Side-chain replacements in a minibinder against an archaeal DUF4258 protein

A histidine, able both to pack through its ring and to form hydrogen bonds, projects from a helix of the target, a DUF4258 domain-containing protein from Archaea. The site also includes nonpolar strand residues and several arginines. The binder has 81 residues and faces this surface with three helices. All structures and binding effects described here come from computation, not measurement.

Target sequence: MNYKDKVIGKFKKYDKIEIIITAHAKVQAEYRGISTDEIIENILNPKRLYYAGKQESSNIYEEKYDCYFGYSKTQCHRYVLAINRHCIVCTVIKVNRRWQREVEKRYERL

Starting binder sequence: NLIQAIYTVLDNAKIGFIISKSPKDFFEYFLQMLKEELKNLKEDLKEVDEEDEEEIEMLKLEIEFIKLEIEATKIILKILN

Co-folded model of the target and the binder:
Amino acid sequence: MNYKDKVIGKFKKYDKIEIIITAHAKVQAEYRGISTDEIIENILNPKRLYYAGKQESSNIYEEKYDCYFGYSKTQCHRYVLAINRHCIVCTVIKVNRRWQREVEKRYERL
Amino acid sequence: NLIQAIYTVLDNAKIGFIISKSPKDFFEYFLQMLKEELKNLKEDLKEVDEEDEEEIEMLKLEIEFIKLEIEATKIILKILN
């Protein structure tokens, strides 16, 4: 199930200071050449958001989403976000392959 | 390496102050978050195209680093008890 529209609605409620990027996610972003400014821009102006898959979270007061921001057929950014009062960026992955079929395998064929 | 993982985990303590959690509560939350992310990375590794050697290697490196972060977080929690 694609949670894109729900997640976009949640993003509209945040300002920049409510988006927290963990040191873990910053290391991942640096390794893949992604700036923190780019991550924040994708969340605050989510026009690239193609798909959001919901993930299980052990904390009942937060929702976790695996968010795919499309750059081309063969490149996207994936951010795993823990959404509550703050938006916490837990994981940053740069996908350099045909990623839309992987989304369908992961979240649509369950 | 473990030393880098310890610095990374300790730097995340700033998030605990921002979200109004005690150090112990924050690191318990962070440990659980890291375990969930490790599970997700392992699933990603199963789904990656086996011809994409660069992504496979990158995922393996990230898995090993998050395992070190988990161990570092467990050490910090033992110290806080």
């Amino acid at each position: 199930m694609n949670y894109k529209d729900k997640v976009i609605g949640k993003f509209k409620k945040y300002d920049k200071i409510e988006i927290i990027i963990t040191a873990h996610a910053k290391v991942q972003a640096e390794y893949r050449g992604i700036s923190t400014d780019e991550i924040i821009e994708n969340i605050l102006n989510p026009k690239r958001l193609y798909y959001a898959g919901k993930q299980e979270s052990s904390n009942i007061y937060e929702e976790k989403y695996d968010c795919y921001f499309g750059y081309s057929k063969t490149q996207c950014h994936r951010y795993v976000l823990a959404i509550n009062r703050h938006c916490i960026v837990c994981t940053v992955i740069k996908v350099n392959r045909r990623w839309q079929r992987e989304v369908e395998k992961r979240y649509e064929r369950l | 390496n473990l030393i880098q993982a310890i610095y990374t985990v300790l730097d995340n303590a700033k998030i605990g102050f921002i979200i109004s959690k005690s150090p112990k509560d924050f690191f318990e939350y962070f440990l659980q978050m890291l375990k969930e992310e490790l599970k997700n990375l392992k699933e990603d590794l199963k789904e990656v195209d086996e011809e994409d050697e660069e992504e496979i290697e990158m995922l393996k490196l990230e898995i090993e680093f998050i395992k070190l972060e988990i161990e570092a977080t467990k050490i910090i929690l033992k110290i806080l008890n």

At the start, binder helix 1 lies along target I20, T22, A23 and H24. Helix 2 forms salt bridges with target K64, R78 and R106, and helix 3 meets target H24, Y31 and R32. Each trial modifies the baseline, meaning the best design so far, and is compared with it. Replacements are carried forward only where stated.

Trial 1. N12T in helix 1 is combined with N40R in helix 2. Binder N12 packs against target A23 and hydrogen-bonds to its backbone, while N40 only grazes target Q55 and R106. The pair ranks better and becomes the baseline. T12 rests on target T22 and hydrogen-bonds to the H24 backbone. R40 lies against target R78, despite the like charges of R78 and nearby R106. Binder F65 gains contact with target Y31, while binder I15 loses target I20. Either replacement could account for the gain.

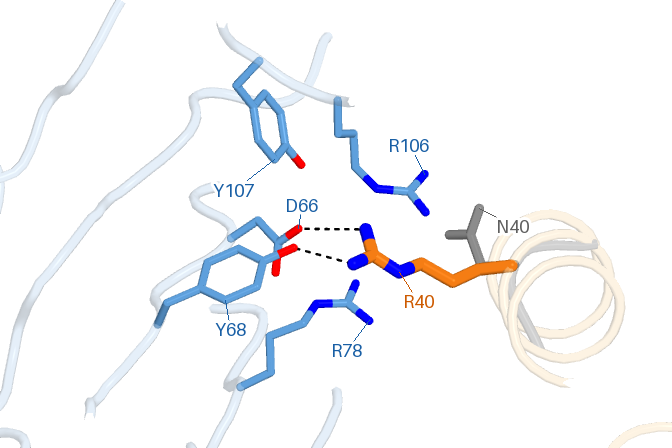
N40R with target D66, Y68, R78, R106 and Y107, showing the old side chain in gray, the new one in orange and target residues in blue. The close-ups each come from a single predicted structure, whose polar contacts are dashed; only those that persist from model to model count as bonds in the text.

Trial 2. I19F replaces a helix 1 isoleucine that makes only marginal contact with target Y61 and I88. The calculation strongly favors the variant, and it is carried forward. F19 packs against target N84 and I88, and binder I15 regains target I20, although binder D11 and I18 lose their contacts with target A23 and H86, respectively. The larger ring probably reaches nonpolar strand surface that isoleucine is too short to cover.

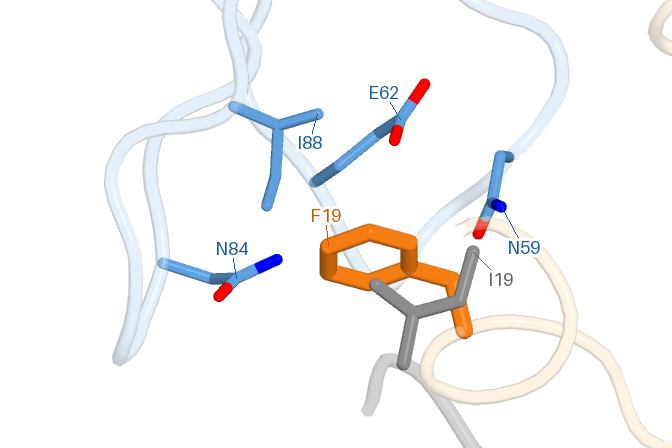
I19F beside target N59, E62, N84 and I88.

Trial 3. T8F and M58Y introduce aromatic rings into helices 1 and 3. Binder T8 sits against target A23 and H24, and M58 against target Y31. The variant ranks far worse. It cannot be placed reliably on the target, so its contacts are unknown. Crowding is plausible at either position, but this trial cannot separate them.

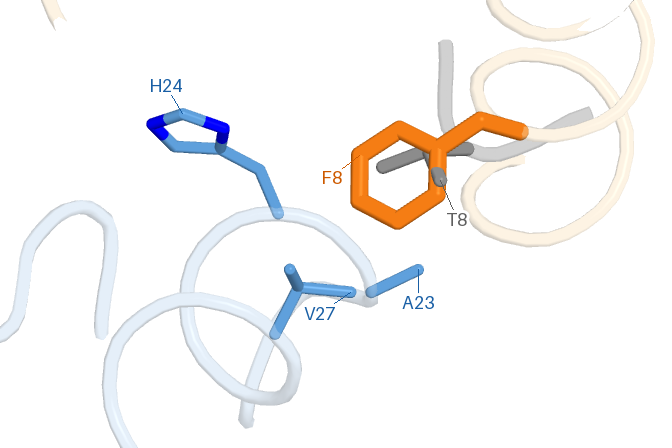
T8F with target A23, H24 and V27.

Trial 4. E69M changes a helix 3 glutamate that both packs against target H24 and hydrogen-bonds to it. By the model, this variant is far less likely to bind, and no dependable arrangement of the complex emerges. Methionine offers similar reach without the carboxylate, which suggests that the histidine needs a polar partner here.

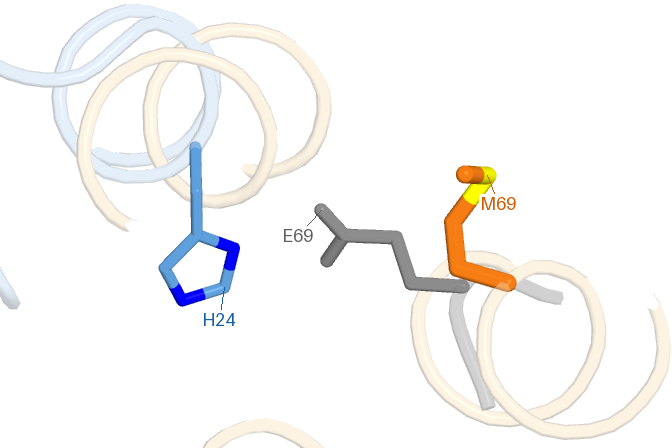
E69M next to target H24.

Trial 5. T8N exchanges the helix 1 threonine that rests on target A23 and H24 for another small polar residue. The replacement is predicted to be strongly deleterious. N8 only brushes target A23 and V27, and binder E47 loses contact with target R97. The branched shape and methyl group of threonine may provide a close fit to the target helix that an amide cannot reproduce.

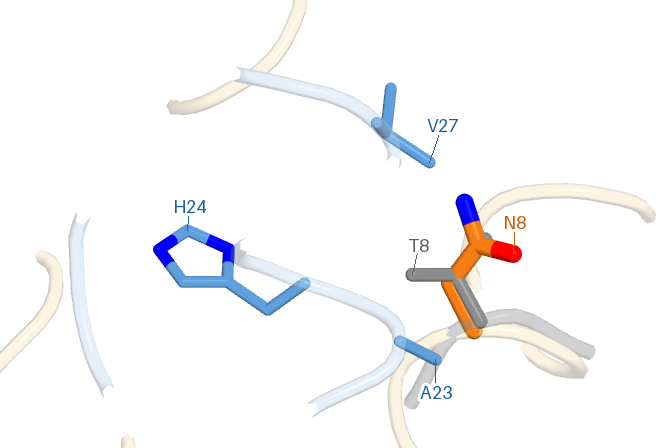
T8N facing target A23, H24 and V27.

Trial 6. T12N restores the starting residue in helix 1, removing a threonine that contacts target T22 and H24 and hydrogen-bonds to the H24 backbone. The result is far inferior by the score, and its position on the target is uncertain. This single replacement shows that the baseline depends on T12, probably because its compact side chain combines packing with a well-placed hydroxyl. The separate contribution of binder R40 remains unknown.

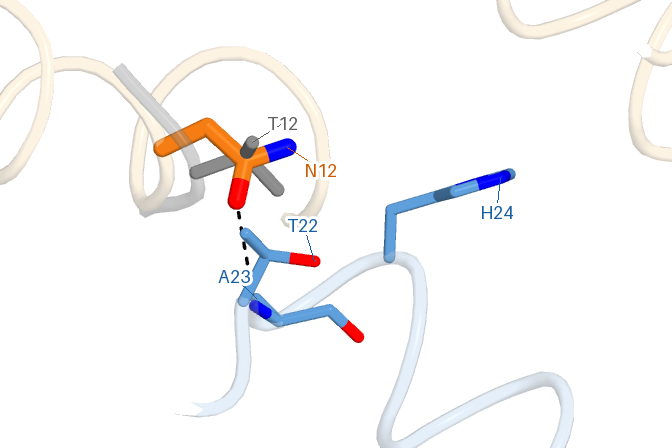
T12N with target T22, A23 and H24.

Trial 7. F30Q in helix 2 accompanies M58L in helix 3. Binder F30 leans on target H24, and M58 on target Y31. The calculation strongly disfavors the pair and yields no trustworthy complex. Glutamine may remove useful aromatic packing beside the histidine, or branched leucine may fit the tyrosine less well than flexible methionine does. Neither effect is isolated.

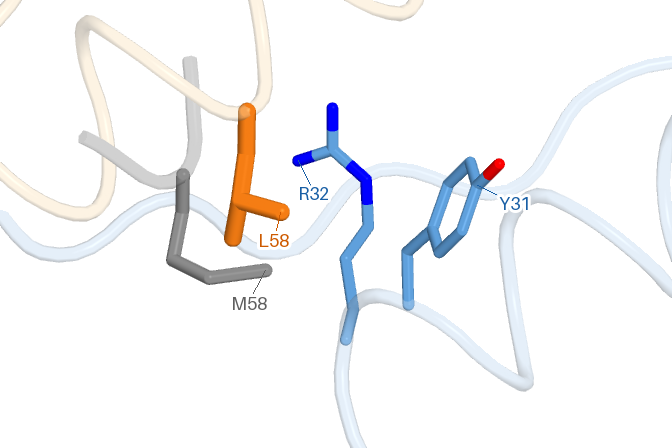
M58L near target Y31 and R32.

Trial 8. I66F and E69F place phenylalanines on neighboring turns of helix 3. Binder I66 lightly touches target H24, whereas E69 packs against it and forms a hydrogen bond. This combination ranks far worse, with no reliable placement. Loss of the polar partner for the histidine would agree with trial 4, although the added bulk may also contribute.

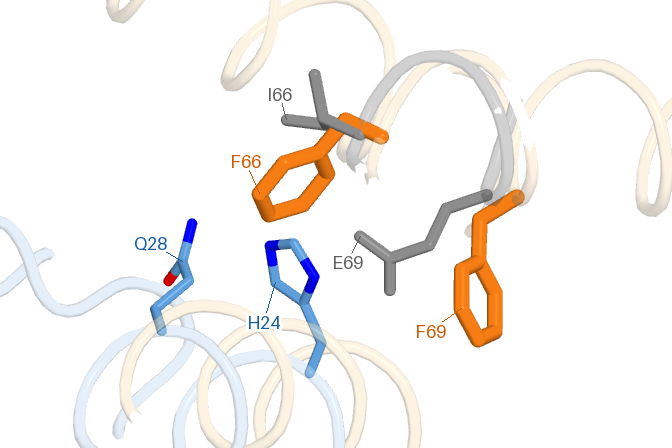
I66F and E69F with target H24 and Q28.

Trial 9. I15L moves the branch point of a helix 1 side chain that packs against target I20 and I88. The variant is inferior by the score. L15 keeps target I20 but touches T22 in place of I88. Since the two side chains match in size and are both nonpolar, the likely cause is shape, with isoleucine better suited to spanning the strand residues.

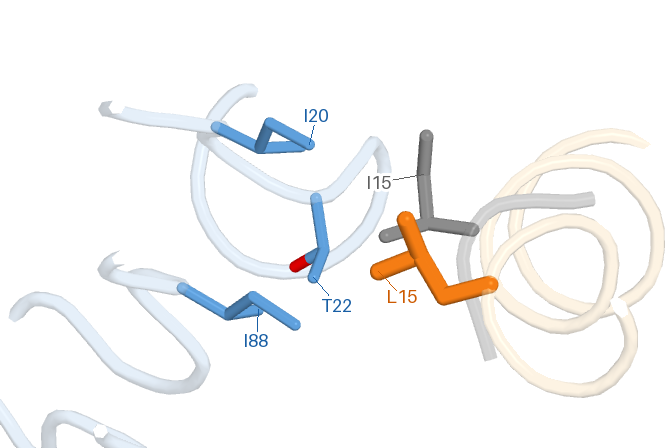
I15L among target I20, T22 and I88.

Trial 10. E55Q neutralizes a helix 3 glutamate that forms a salt bridge with target R32, and also packs against and hydrogen-bonds to target N96. The model makes this variant far less likely to bind. Q55 retains only a faint contact with N96. Binder E62 gains packing with target R32, but the hydrogen bonds from binder Y29 to target K64 and from binder R40 to target Y68 disappear. Glutamine is nearly the same size as glutamate, so the negative charge appears to be what matters.

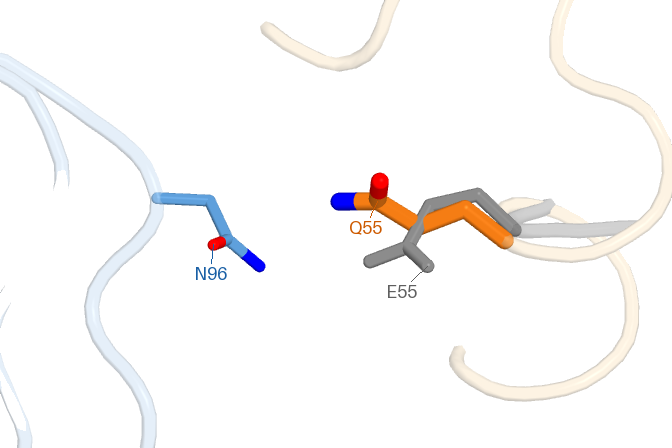
E55Q beside target N96.

Trial 11. E69S shortens the helix 3 side chain that lies against target H24 and hydrogen-bonds to it. The variant ranks worse. S69 keeps a hydrogen bond to the histidine but no longer packs against it. Target H24 also loses its packing with binder T12 and its hydrogen bond with binder E37, while gaining contact with binder L34. The penalty is milder than for methionine, suggesting that a hydroxyl supplies part of what glutamate offers but lacks its reach and charge.

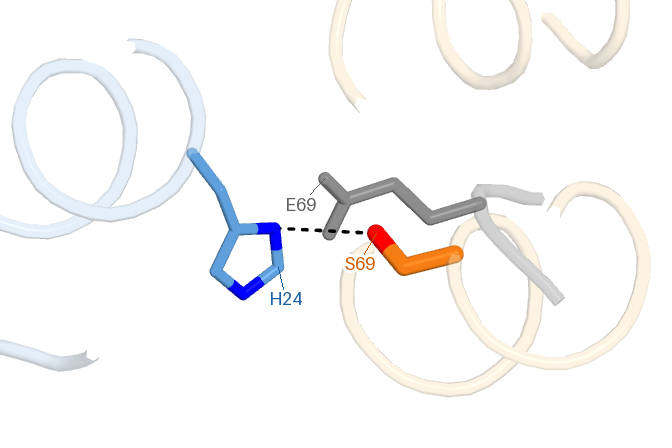
E69S with target H24.

Trial 12. T8F, now on its own, replaces the helix 1 threonine in contact with target A23 and H24. It is strongly disfavored by the calculation, and the binding geometry is unresolved. This replacement is enough to explain trial 3, leaving the effect of M58Y unknown. Taken with T8N, it implies a snug position that suits neither a large ring nor a small amide.

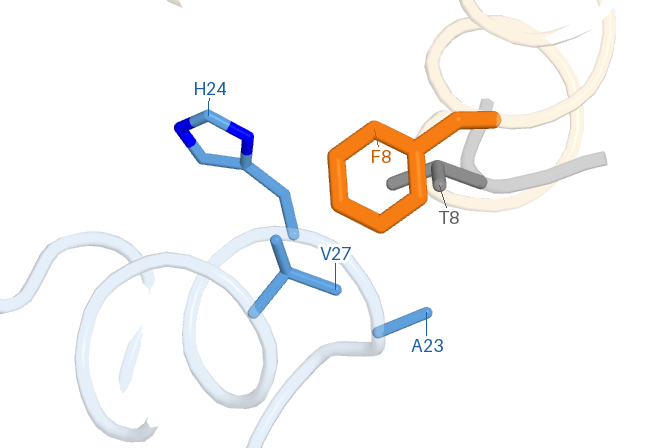
T8F alongside target A23, H24 and V27.

Trial 13. L34K puts a lysine in helix 2, where leucine makes only glancing contact with target H24. The predicted effect is severely deleterious, and no credible bound arrangement results. So light a contact does not explain the size of the loss. A positive charge may be poorly tolerated near the histidine, or the leucine may support the binder's own core.

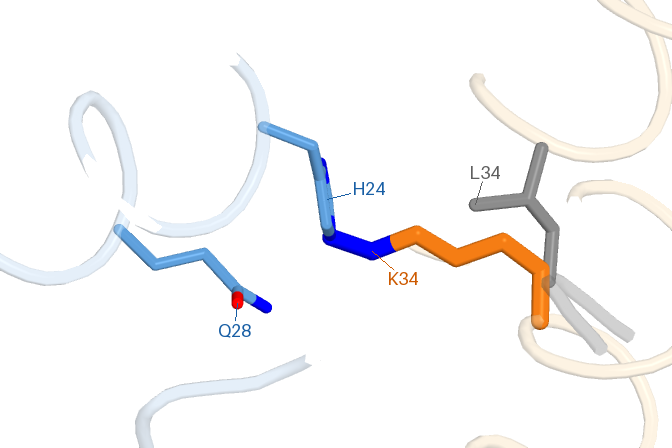
L34K near target H24 and Q28.

Trial 14. L41I replaces a helix 2 leucine that just reaches target I93. The variant is far inferior by the score. I41 grazes target R32 instead. Neighboring binder R40 gains contact with target I93 but loses its hydrogen bond to Y68 and its packing with R106, and the salt bridge from binder E43 to target R106 breaks. Branching closer to the backbone may disturb how this stretch of helix presents its charged side chains.

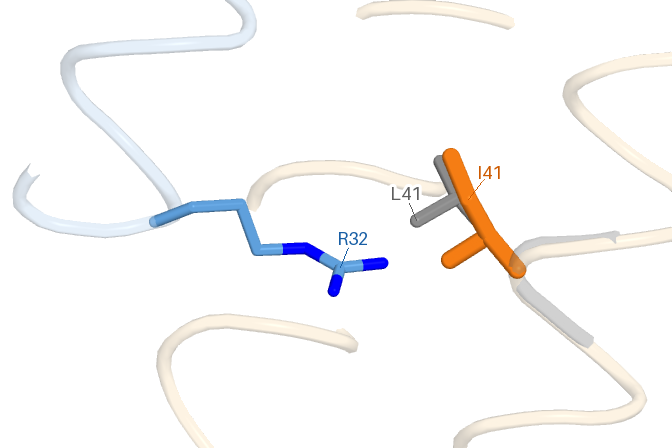
L41I with target R32.

Trial 15. E62R and E69P both alter helix 3. Binder E62 packs against target Y31 and forms a salt bridge with R32, while E69 contacts and hydrogen-bonds to target H24. The pair ranks far worse and cannot be positioned with confidence. Arginine could repel target R32, and proline would remove the hydrogen bond to the histidine and could distort the helix. Their shares of the loss cannot be assigned.

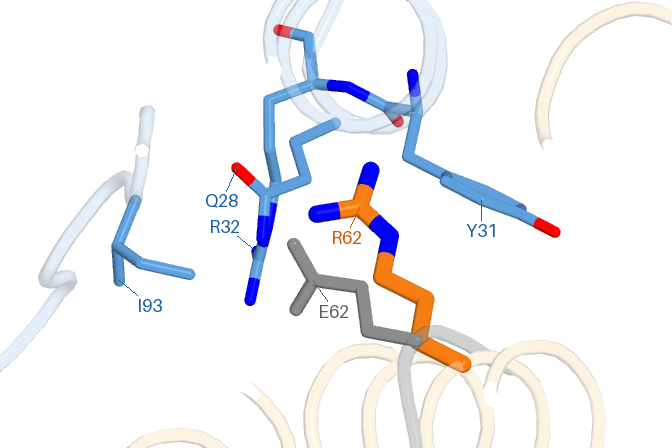
E62R with target Q28, Y31, R32 and I93.

Trial 16. F17M changes a helix 1 residue that has no consistent contact with the target. By the model, the variant is more likely to bind, and it becomes the baseline. M17 likewise makes no lasting contact, but binder Y29 now packs against target loop residues S58 and Y61. The effect seems indirect, perhaps arising from adjusted packing between the binder's helices, since contacts at position 17 do not explain it.

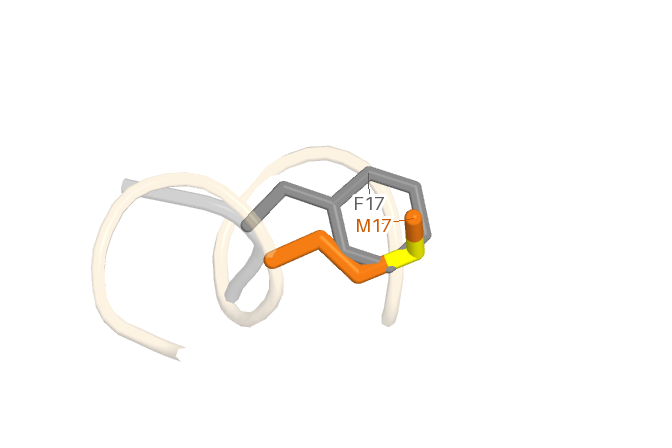
F17M on the binder, with no target residue close enough to be drawn.

Trial 17. L61Y enlarges a helix 3 side chain that rests on target Y31. The replacement is predicted to be about neutral, and the baseline keeps leucine. Binder Y61 still packs against target Y31, but binder F65 no longer does. Contacts from binder T8 to target A23 and from binder Y29 to target S58 also lapse. The position apparently has room for a ring, which may displace as much packing as it adds.

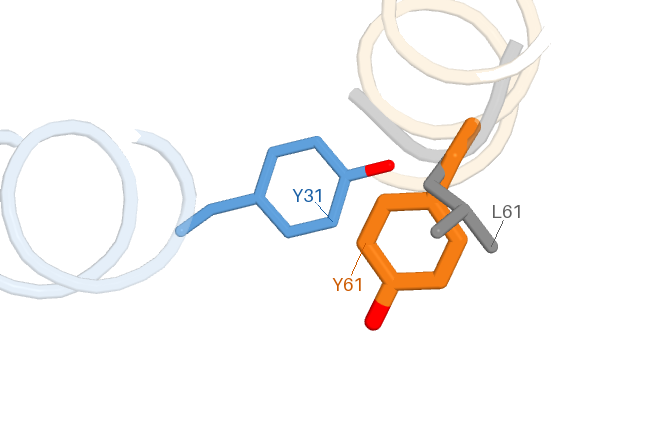
L61Y against target Y31.

Trial 18. Y29F in helix 2 is paired with L59F in helix 3. Binder Y29 lies against target S58, I60 and Y61 and hydrogen-bonds to K64, while L59 skims target R32. The calculation strongly disfavors the variant. The binder shifts on the target, with F29 meeting target Q55, K64, V80 and C90 and F59 making no persistent contact. Binder E37 loses its hydrogen bond to target Q28, and binder R40 its salt bridge to target D66. The tyrosine hydroxyl may help hold the binder in register, but bulk at position 59 could also cause the shift.

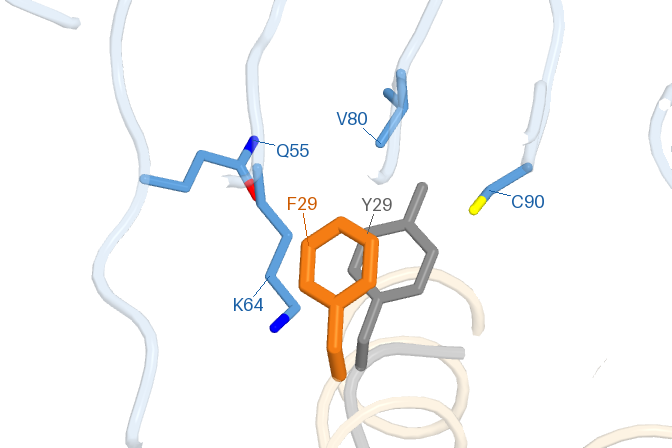
Y29F with target Q55, K64, V80 and C90.

The best design overall is that of trial 16, which carries N12T, F17M, I19F and N40R. It ranks far better than the start, and its interface is predicted with confidence.

Final binder sequence: NLIQAIYTVLDTAKIGMIFSKSPKDFFEYFLQMLKEELKRLKEDLKEVDEEDEEEIEMLKLEIEFIKLEIEATKIILKILN

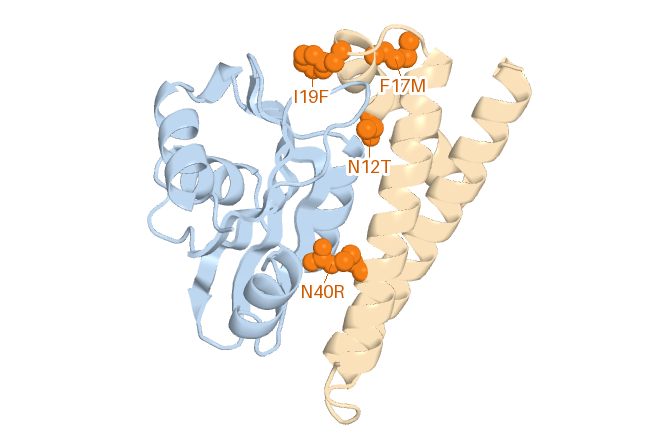
The whole final complex, with the target in pale blue, the binder in pale orange and the side chains that differ from the start as orange spheres.

The predictions favor a binder that surrounds target H24 with closely fitting side chains. Threonines at binder positions 8 and 12 fit against target T22, A23 and H24, and glutamate at 69 gives the histidine both packing and a hydrogen bond. Binder F30 and E37 complete this enclosure in the model, although neither is tested alone. Over the nonpolar strand surface at target I20 and I88, the preferred binder residues are isoleucine at 15 and phenylalanine at 19.

Toward the target's arginines, the favored design is mostly acidic. Binder E55 and E62 pair with target R32, binder E43 with target R106, and binder D44 with target R97, with the clearest evidence for E55. Binder R40 is the exception, probably accommodated by its bonds to target D66 and Y68. The design also keeps Y29 against the target loop and K64, and covers target Y31 with M58, L61 and F65, where position 61 tolerates tyrosine. Away from direct contact, methionine is preferred to phenylalanine at binder position 17.

The predictions disfavor a ring or an amide at binder position 8, asparagine at 12, a nonpolar or short side chain at 69, loss of charge at 55 and lysine at 34. Even exchanging leucine and isoleucine at 15 or 41 is predicted to weaken binding, so at those positions this target appears to select for shape as well as hydrophobicity.